Target, the very short patch repair endonuclease from Alphaproteobacteria: MRSCRSELMSRVRSKDTKIEIAVRKLAHRLGYRFRTNVAKLPGKPDVVFPRFNTALFVHGCFWHGHSCEKGRLPKTNASFWAEKIETTKIRDRRNARELEDLGWRVFELWECQLKDEAQTIDFLKTILRR

Starting antibody Fv: VH: QVQLQESGPGLVKPSETLSLTCTVSGFSVGFSFLHWVRQAPGKGLEWLGVIYSDTYQNYNTPFTSRLTISVDTSKNQFSLKLSSVTAADTAVYYCARQEDLALAHWGQGTLVTVSS VL: EIVLTQSPDFQSVTPKEKVTITCRASQSVENDLHWYQQKPDQSPKLLIKHTSTLLSGIPSRFSGSGSGTDFTLTINSLEAEDAATYYCQQSDSDSYTFGQGTKLEIK

Structure prediction before any mutation:
């Protein structure tokens, strides 16, 4: 039987997959060409727009430690979660820096932002100009 | 209801730094492209720059060496700092929120005078 | 930098007349051209986005047309409250620019 940590991690990963798919569907609807499997890019960005030299990460607010309400730590075992999320934040910053050093533009789109489709469309149109 | 309000000193001495804050309500500074635009007395509108979160800024070319735009998500504010000001920087300064690429929501504007 | 040039700089007009203001871009901005109205001592107000889309609450006497490099703002039957300065603005590039403005006065 899976532990409470294992069950929580499974639910979070499933939700992150859904938000990634939502962003890709929106980019496709807007007519943008993108890739999701670009070999050897640091951090394996969730969406890559090669024409715009742009890498987009779609972050779940909990796992990536967003400052919003969804990024708050669980009360149970807070020390463990704080360490795990901080490790993720350090990795995120390193990946972005490495991508930028390779000449990529790097953007983040947070789970809590995706609830407002009009703002998400405005974001995509803004970062993906010729 | 989306609202923006500029605040800061109305008088700045030459060579000093002009510093303004835009306080917003009805949306989060972290979810919008936010702009500064200025207008010298009797003149037209001049775009200064844009910020999105702490991950994207773009400044109008003449200002790249003097201008900093930043956000403070905890206060739901974004700010402008313009260093080494002269009389030519005297203007009404507006903050604005982008919607569908256009500047749909504007603050009331605040006049900043650069004078000794 | 994309330069927007408006014409005329100034126009004195009689109420109920049709008014046409033009905006020419130094290179194509496709349909990413917006129009603003600014009354004395007020903030600019977005009238029309993306060439021809009228914002909610803006009177139907305002319309926009054009594409690429040549754009027009039309006021079909001018009213006294339309006395203002009008600006075009492009968002085709990541560096926004405004036209120099067109001031309308009532005769």
């Amino acid at each position: 039987m899976r532990s409470c940590r294992s069950e929580l991690m499974s639910r979070v990963r499933s939700k992150d997959t859904k938000i990634e798919i939502a962003v890709r569907k929106l980019a496709h609807r807007l007519g943008y060409r993108f890739r999701t499997n670009v070999a050897k890019l640091p951090g394996k960005p969730d969406v890559v727009f090669p024409r715009f030299n742009t890498a987009l990460f779609v972050h779940g607010c909990f796992w990536h430690g967003h400052s919003c309400e969804k990024g708050r730590l669980p009360k149970t075992n807070a020390s463990f979660w704080a360490e795990k999320i901080e490790t993720t934040k350090i990795r995120d910053r390193r990946n972005a820096r490495e991508l930028e050093d390779l000449g990529w533009r790097v953007f983040e789109l947070w789970e809590c932002q995706l609830k407002d489709e009009a703002q998400t469309i405005d974001f995509l149109k803004t970062i993906l100009r010729r | 209801q989306v609202q923006l309000q500029e605040s800061g000193p109305g008088l700045v001495k030459p060579s000093e730094t002009l510093s303004l804050t835009c306080t917003v309500s009805g949306f989060s500074v972290g979810f919008s492209f936010l702009h500064w635009v200025r207008q010298a007395p009797g003149k037209g509108l001049e775009w200064l720059g844009v910020i999105y979160s702490d991950t994207y800024q773009n400044y109008n070319t003449p200002f790249t060496s003097r201008l900093t735009i930043s956000v403070d998500t905890s206060k739901n504010q974004f700010s402008l700092k313009l260093s080494s000001v002269t009389a030519a920087d005297t203007a009404v300064y507006y903050c604005a929120r982008q919607e569908d690429l256009a500047l749909a929501h504007w603050g009331q504007g605040t006049l900043v005078t650069v004078s000794s | 930098e994309i330069v927007l040039t408006q014409s005329p700089d100034f126009q004195s007009v009689t109420p109920k007349e049709k008014v046409t203001i033009t905006c020419r871009a130094s290179q194509s901005v496709e349909n990413d051209l917006h129009w603003y109205q600014q009354k004395p001592d007020q903030s600019p107000k977005l009238l029309i986005k993306h060439t021809s889309t009228l914002l909610s609450g803006i009177p139907s006497r305002f319309s926009g047309s054009g594409s690429g490099t040549d754009f027009t703002l039309t006021i079909n039957s001018l009213e006294a409250e339309d006395a203002a300065t009008y600006y075009c603005q492009q968002s085709d590039s990541d560096s926004y620019t405004f036209g120099q403005g067109t001031k309308l006065e009532i005769k």

The site centered on the target's helical stretch from Gln119 to Ile127, along with the Phe107–Trp110 strand, Cys112, Gln113, and loop residues His66, Asp116, Arg129 and Arg130. Numbering is sequential along each chain, not by an antibody scheme. All structures and binding effects here were computed; nothing was measured. Each step modified the template, meaning the best design so far.

Step 1 combined VH F33Y/E99K with VL S91N/Y96L. VH Phe33 in CDR-H1 had rested against target Phe123 and Thr126, while VH Glu99 grazed Asp122 and both VL residues grazed Arg129. The variant was expected to be a much weaker binder. It could not be placed reliably on the target, so no single mutation could be blamed.

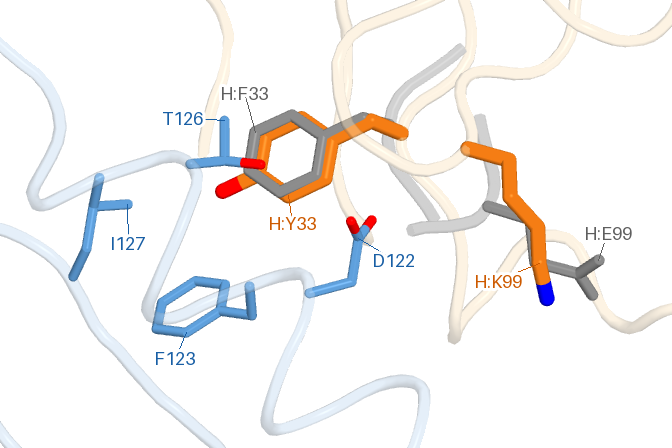
VH F33Y/E99K near target Asp122, Phe123 and Thr126, with old side chains gray, new ones orange and target residues blue. Only one of the repeated predictions is pictured each time, with dashes for its possible hydrogen bonds; the text follows the consensus of the predictions, so the two can differ.

Step 2 was VH L101S in CDR-H3, where leucine lay against target Lys125 and Thr126 and made a backbone hydrogen bond to Asp122. The mutation was predicted to be deleterious. Serine kept the hydrogen bond but lost the packing, suggesting that leucine's nonpolar bulk mattered.

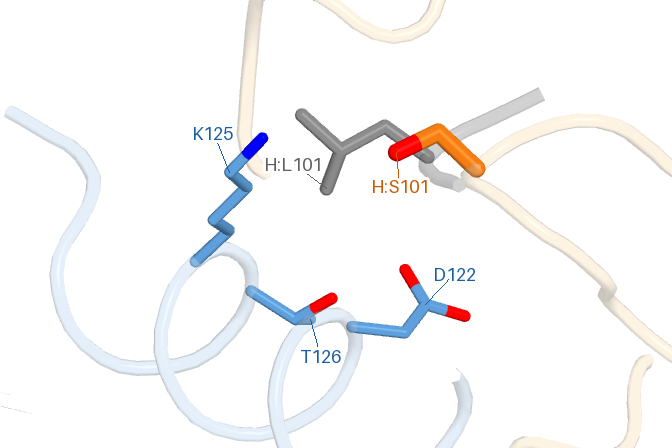
VH L101S beside target Asp122, Lys125 and Thr126.

Step 3, VH F31T, replaced a CDR-H1 ring that contacted target Cys112 and Gln113. This was expected to help, and it became the template. Threonine only brushed those residues and Gln119, and VH Tyr52 lost its hydrogen bond to Gln113. The contacts did not explain the gain, though the ring may have fitted awkwardly.

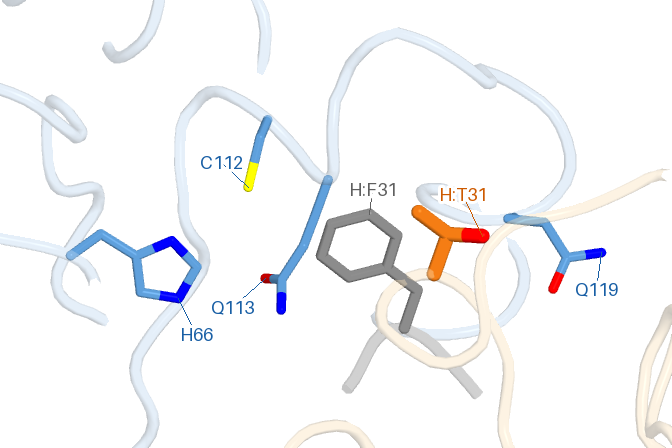
VH F31T with target His66, Cys112, Gln113 and Gln119.

Step 4 joined VH S32T/E99R/L101N to VL S91R. VH Ser32 had hydrogen-bonded to target Gln119, Glu99 skimmed Gln119 and Asp122, and Leu101 held its helix contacts; VL Ser91 made a backbone hydrogen bond to Arg129. By the model, the result was far less likely to bind. No dependable pose emerged. Losing leucine and adding positive charge near target Arg129 were plausible causes, but were not separated.

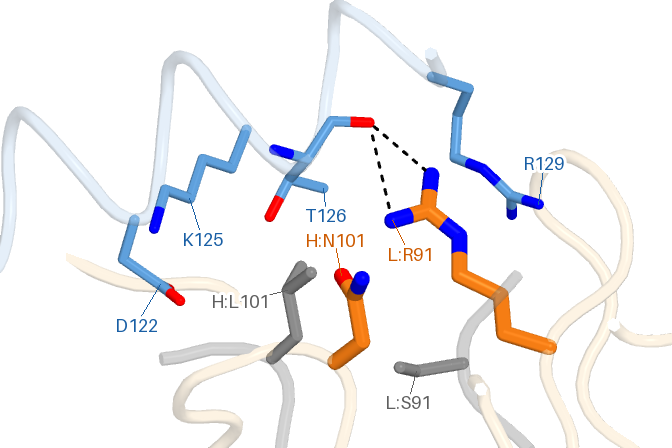
VL S91R and VH L101N with target Asp122, Lys125, Thr126 and Arg129.

In step 5, VH R97Y changed a CDR-H3 arginine in marginal contact with target Asp116 and Gln119. It was predicted to be strongly deleterious. Tyrosine only grazed Gln119, and the salt bridge from VL Asp94 to target Arg129 disappeared. Positive charge near Asp116 probably mattered more than the light contact implied.

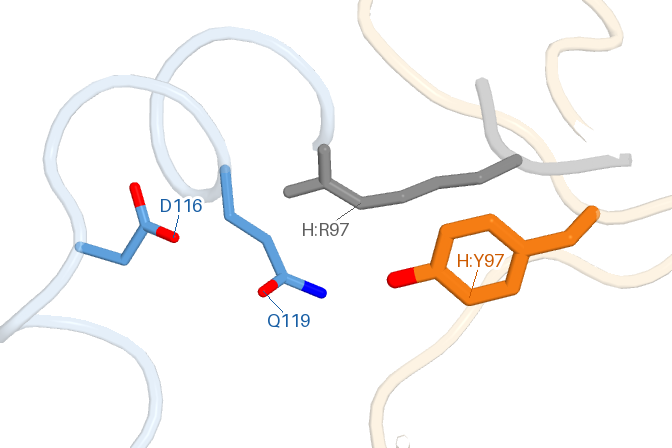
VH R97Y near target Asp116 and Gln119.

Step 6 introduced VH G30F/F33L and VL D94S/Y96W. VH Gly30 had a backbone hydrogen bond to target Gln113, and Phe33 sat on Phe123 and Thr126. In CDR-L3, Asp94 paired with target Arg129, which Tyr96 hardly reached. The combination was expected to be a stronger binder, and all four mutations entered the template.

VH Phe30 kept the backbone bond and reached target His66 and Cys68. VH Leu33 nestled against Asp122 and Phe123 and made a backbone hydrogen bond to Gln119. Neither new VL residue held a lasting contact. In CDR-H2, Asp54 gained hydrogen bonds to target His66 and Trp110, and Thr55 to the Glu108 backbone. Meanwhile, VH Ser32 lost its bond to Gln119, and VL Ser91 and Ser93 lost theirs to Arg129. The Fv seemed to have settled toward CDR-H2, though this step alone could not say which mutation was responsible.

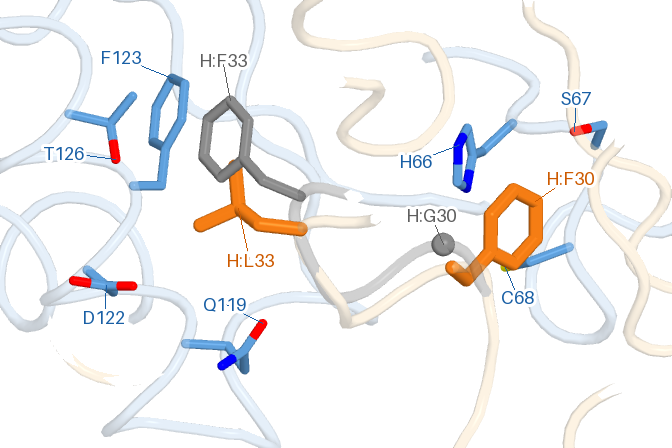
VH G30F/F33L with target His66, Cys68, Gln119, Asp122 and Phe123.

Step 7, VH F30W, enlarged the ring lying against target His66 and Cys68. It was predicted to be neutral, so the template kept phenylalanine. Tryptophan hydrogen-bonded to His66 and contacted Cys112, but VL Ser28 and Asp92 lost their bonds to target Arg130, perhaps offsetting any gain.

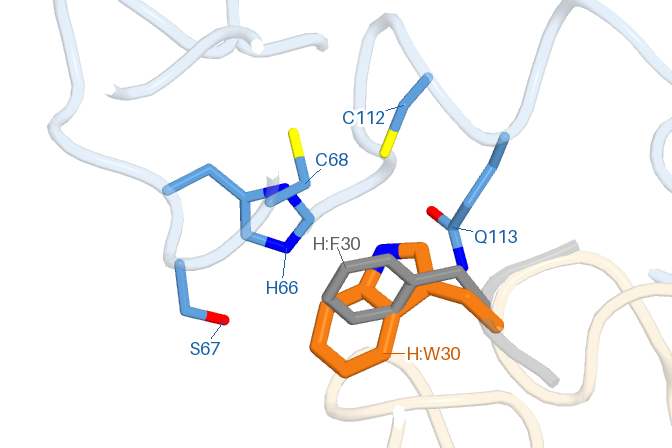
VH F30W among target His66, Cys68, Cys112 and Gln113.

Step 8 was VH Y52Q, at a CDR-H2 tyrosine tucked against target Leu109, Gln113 and Phe123. The mutation was expected to hurt badly. The model found no convincing pose; presumably a flexible, polar glutamine could not replace a ring on this largely hydrophobic patch.

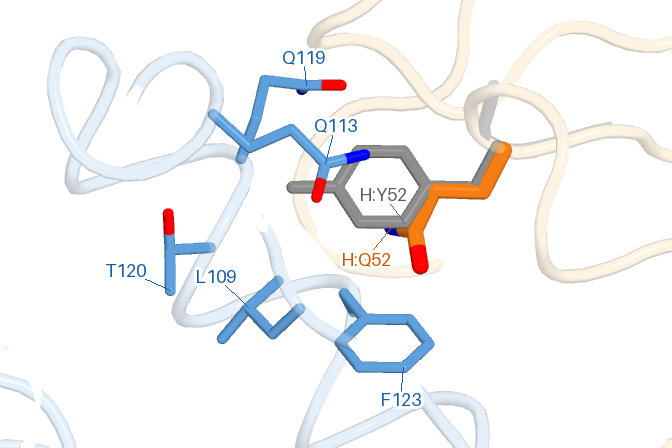
VH Y52Q laid onto the template's pose, near target Leu109, Gln113 and Phe123.

Step 9 combined VH L33H/T55K/Y56F with VL D32W. VH Leu33 had engaged target Gln119, Asp122 and Phe123, Thr55 had hydrogen-bonded to Glu108 and Gln113, and Tyr56 had covered Phe107, Phe123, Thr126 and Ile127. VL Asp32 in CDR-L1 had formed a salt bridge with Arg129. Binding became far less likely, by the model, and the pose was uncertain. Disturbed packing, lost hydrogen bonds or the missing charge pair could each have contributed.

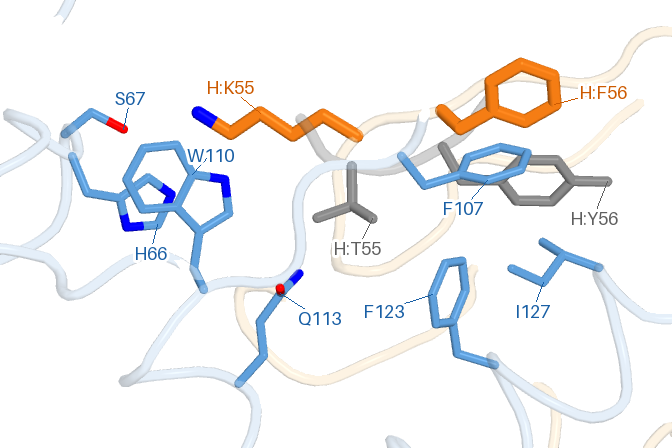
VH T55K/Y56F laid onto the template's pose, with target Phe107, Trp110, Gln113, Phe123 and Ile127.

Step 10, VH F30G, restored glycine where phenylalanine had touched target His66 and Cys68 and made a backbone bond to Gln113. This was predicted to be beneficial and was carried forward. Glycine merely brushed Gln113, so the contacts offered no explanation, although its backbone freedom may have suited the loop. The gain in step 6 therefore probably came from the other mutations.

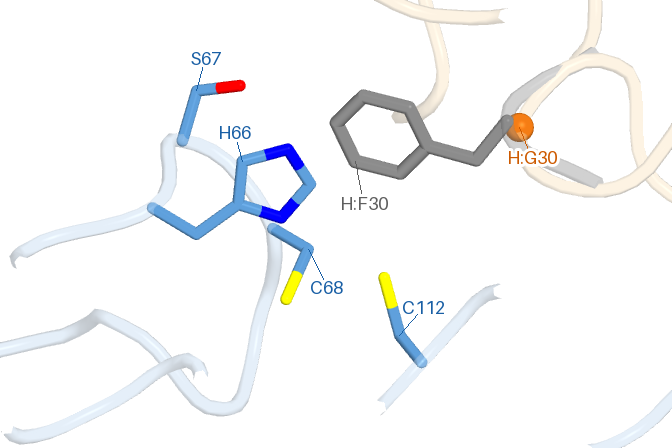
VH F30G near target His66, Ser67, Cys68 and Cys112.

Step 11 was VH T31F/L33F/S53V/E99K. Thr31 now leaned on target Gln113, and Leu33 held Gln119, Asp122 and Phe123. Ser53 only skimmed target His66 and Gln113, as Glu99 did Gln119 and Asp122. A much weaker binder was expected. Both phenylalanines resumed their starting contacts and Val53 made a backbone bond to Gln113, but VH Tyr52 left Leu109 and VH Asp54 left Trp110. The larger CDR-H1 side chains may have displaced CDR-H2.

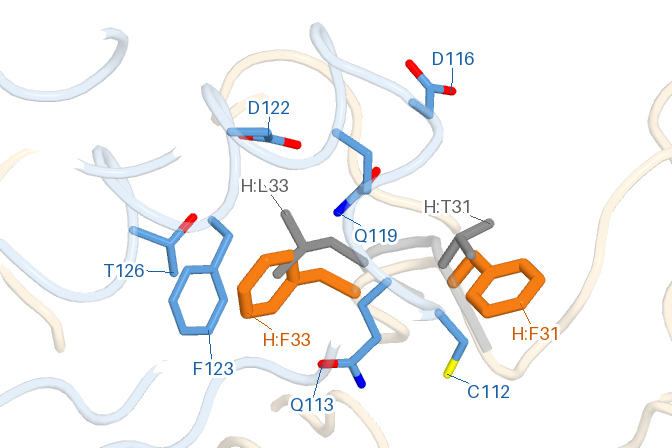
VH T31F/L33F with target Cys112, Gln113, Phe123 and Thr126.

In step 12, VH T31Q lengthened the side chain resting on target Gln113. The prediction was neutral, and threonine stayed. Glutamine hydrogen-bonded to the backbone of target Cys112, apparently an even trade for the packing.

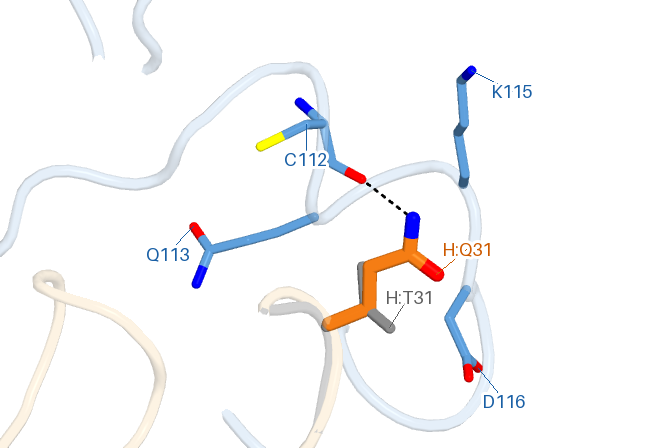
VH T31Q beside target Cys112, Gln113, Lys115 and Asp116.

Step 13 introduced VH S32D/Y52F/D100W/L101I. Ser32 had grazed target Gln119, Tyr52 had covered the Leu109 patch, Asp100 had paired with Lys125 despite sitting near acidic Asp122, and Leu101 had lain against Lys125 and Thr126. The set was predicted to be strongly deleterious. Phe52 kept the ring's contacts, but Asp32 put negative charge beside target Asp116, Trp100 gave up the salt bridge, and Ile101 traded Thr126 packing for Asp122. VH Arg97 and Gln98 also lost packing on the helix. Poorer charge matching was a likely cause, though it was not isolated.

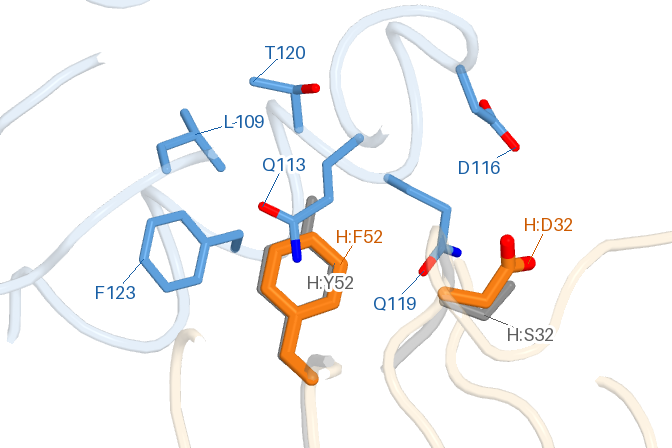
VH S32D/Y52F with target Leu109, Gln113, Asp116, Gln119 and Phe123.

Step 14 made VH L33F alone, replacing the leucine that contacted target Gln119, Asp122 and Phe123. It was expected to hurt severely. Phenylalanine sat on Phe123 and Thr126 without the backbone bond to Gln119. VH Gly30 regained its bond to Gln113, but Tyr52 lost target Leu109, and Asp54 lost its hydrogen bonds to His66 and Trp110. This suggested that the ring kept CDR-H2 from seating, and that position 33 accounted for much of steps 6 and 11.

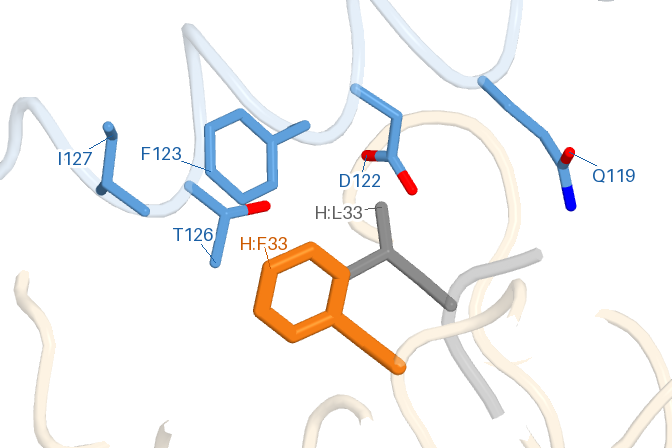
VH L33F against target Gln119, Asp122, Phe123, Thr126 and Ile127.

The best design was the template from step 10, carrying VH F31T/F33L and VL D94S/Y96W, and it was expected to be a much stronger binder than the start: VH: QVQLQESGPGLVKPSETLSLTCTVSGFSVGTSLLHWVRQAPGKGLEWLGVIYSDTYQNYNTPFTSRLTISVDTSKNQFSLKLSSVTAADTAVYYCARQEDLALAHWGQGTLVTVSS VL: EIVLTQSPDFQSVTPKEKVTITCRASQSVENDLHWYQQKPDQSPKLLIKHTSTLLSGIPSRFSGSGSGTDFTLTINSLEAEDAATYYCQQSDSSSWTFGQGTKLEIK

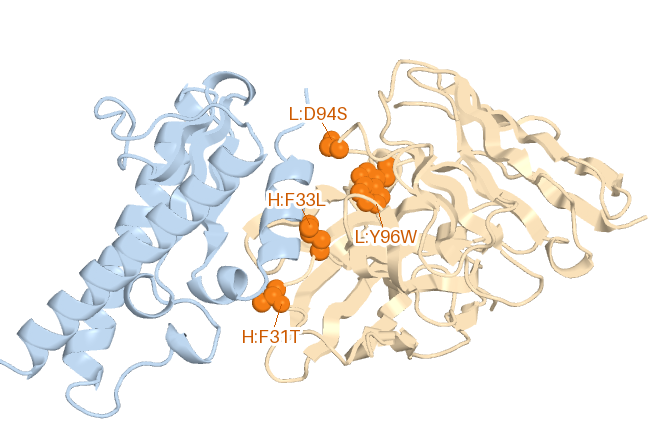
The final complex, with the target pale blue, the binder pale orange and side chains that differ from the start as orange spheres.

Overall, the predictions favored close hydrophobic packing around target Phe123: leucine at VH 33, an aromatic ring at VH 52, and VH Tyr56 reaching Phe107 and Ile127, with VH Leu101 against Lys125 and Thr126. Polar VH residues bordered this core, with Asp54 bonding to target His66 and Trp110, Thr55 to Glu108 and Gln113, and Gln98 to Asp122 and Thr126. Opposite charges completed the modelled interface: VH Arg97 with target Asp116, VH Asp100 with Lys125, VL Asp32 with Arg129, and VL Asp92 with Arg129 and Arg130. Several of these roles rested on contacts alone, and the two retained VL mutations were never tested separately.

At the edge, the model preferred glycine at VH 30 and a polar threonine or glutamine at VH 31. It disfavored bulky rings at VH 30, 31 and especially 33, glutamine at 52, tyrosine at 97 and serine at 101. Less certainly, it argued against adding like charges beside target Asp116 or Arg129.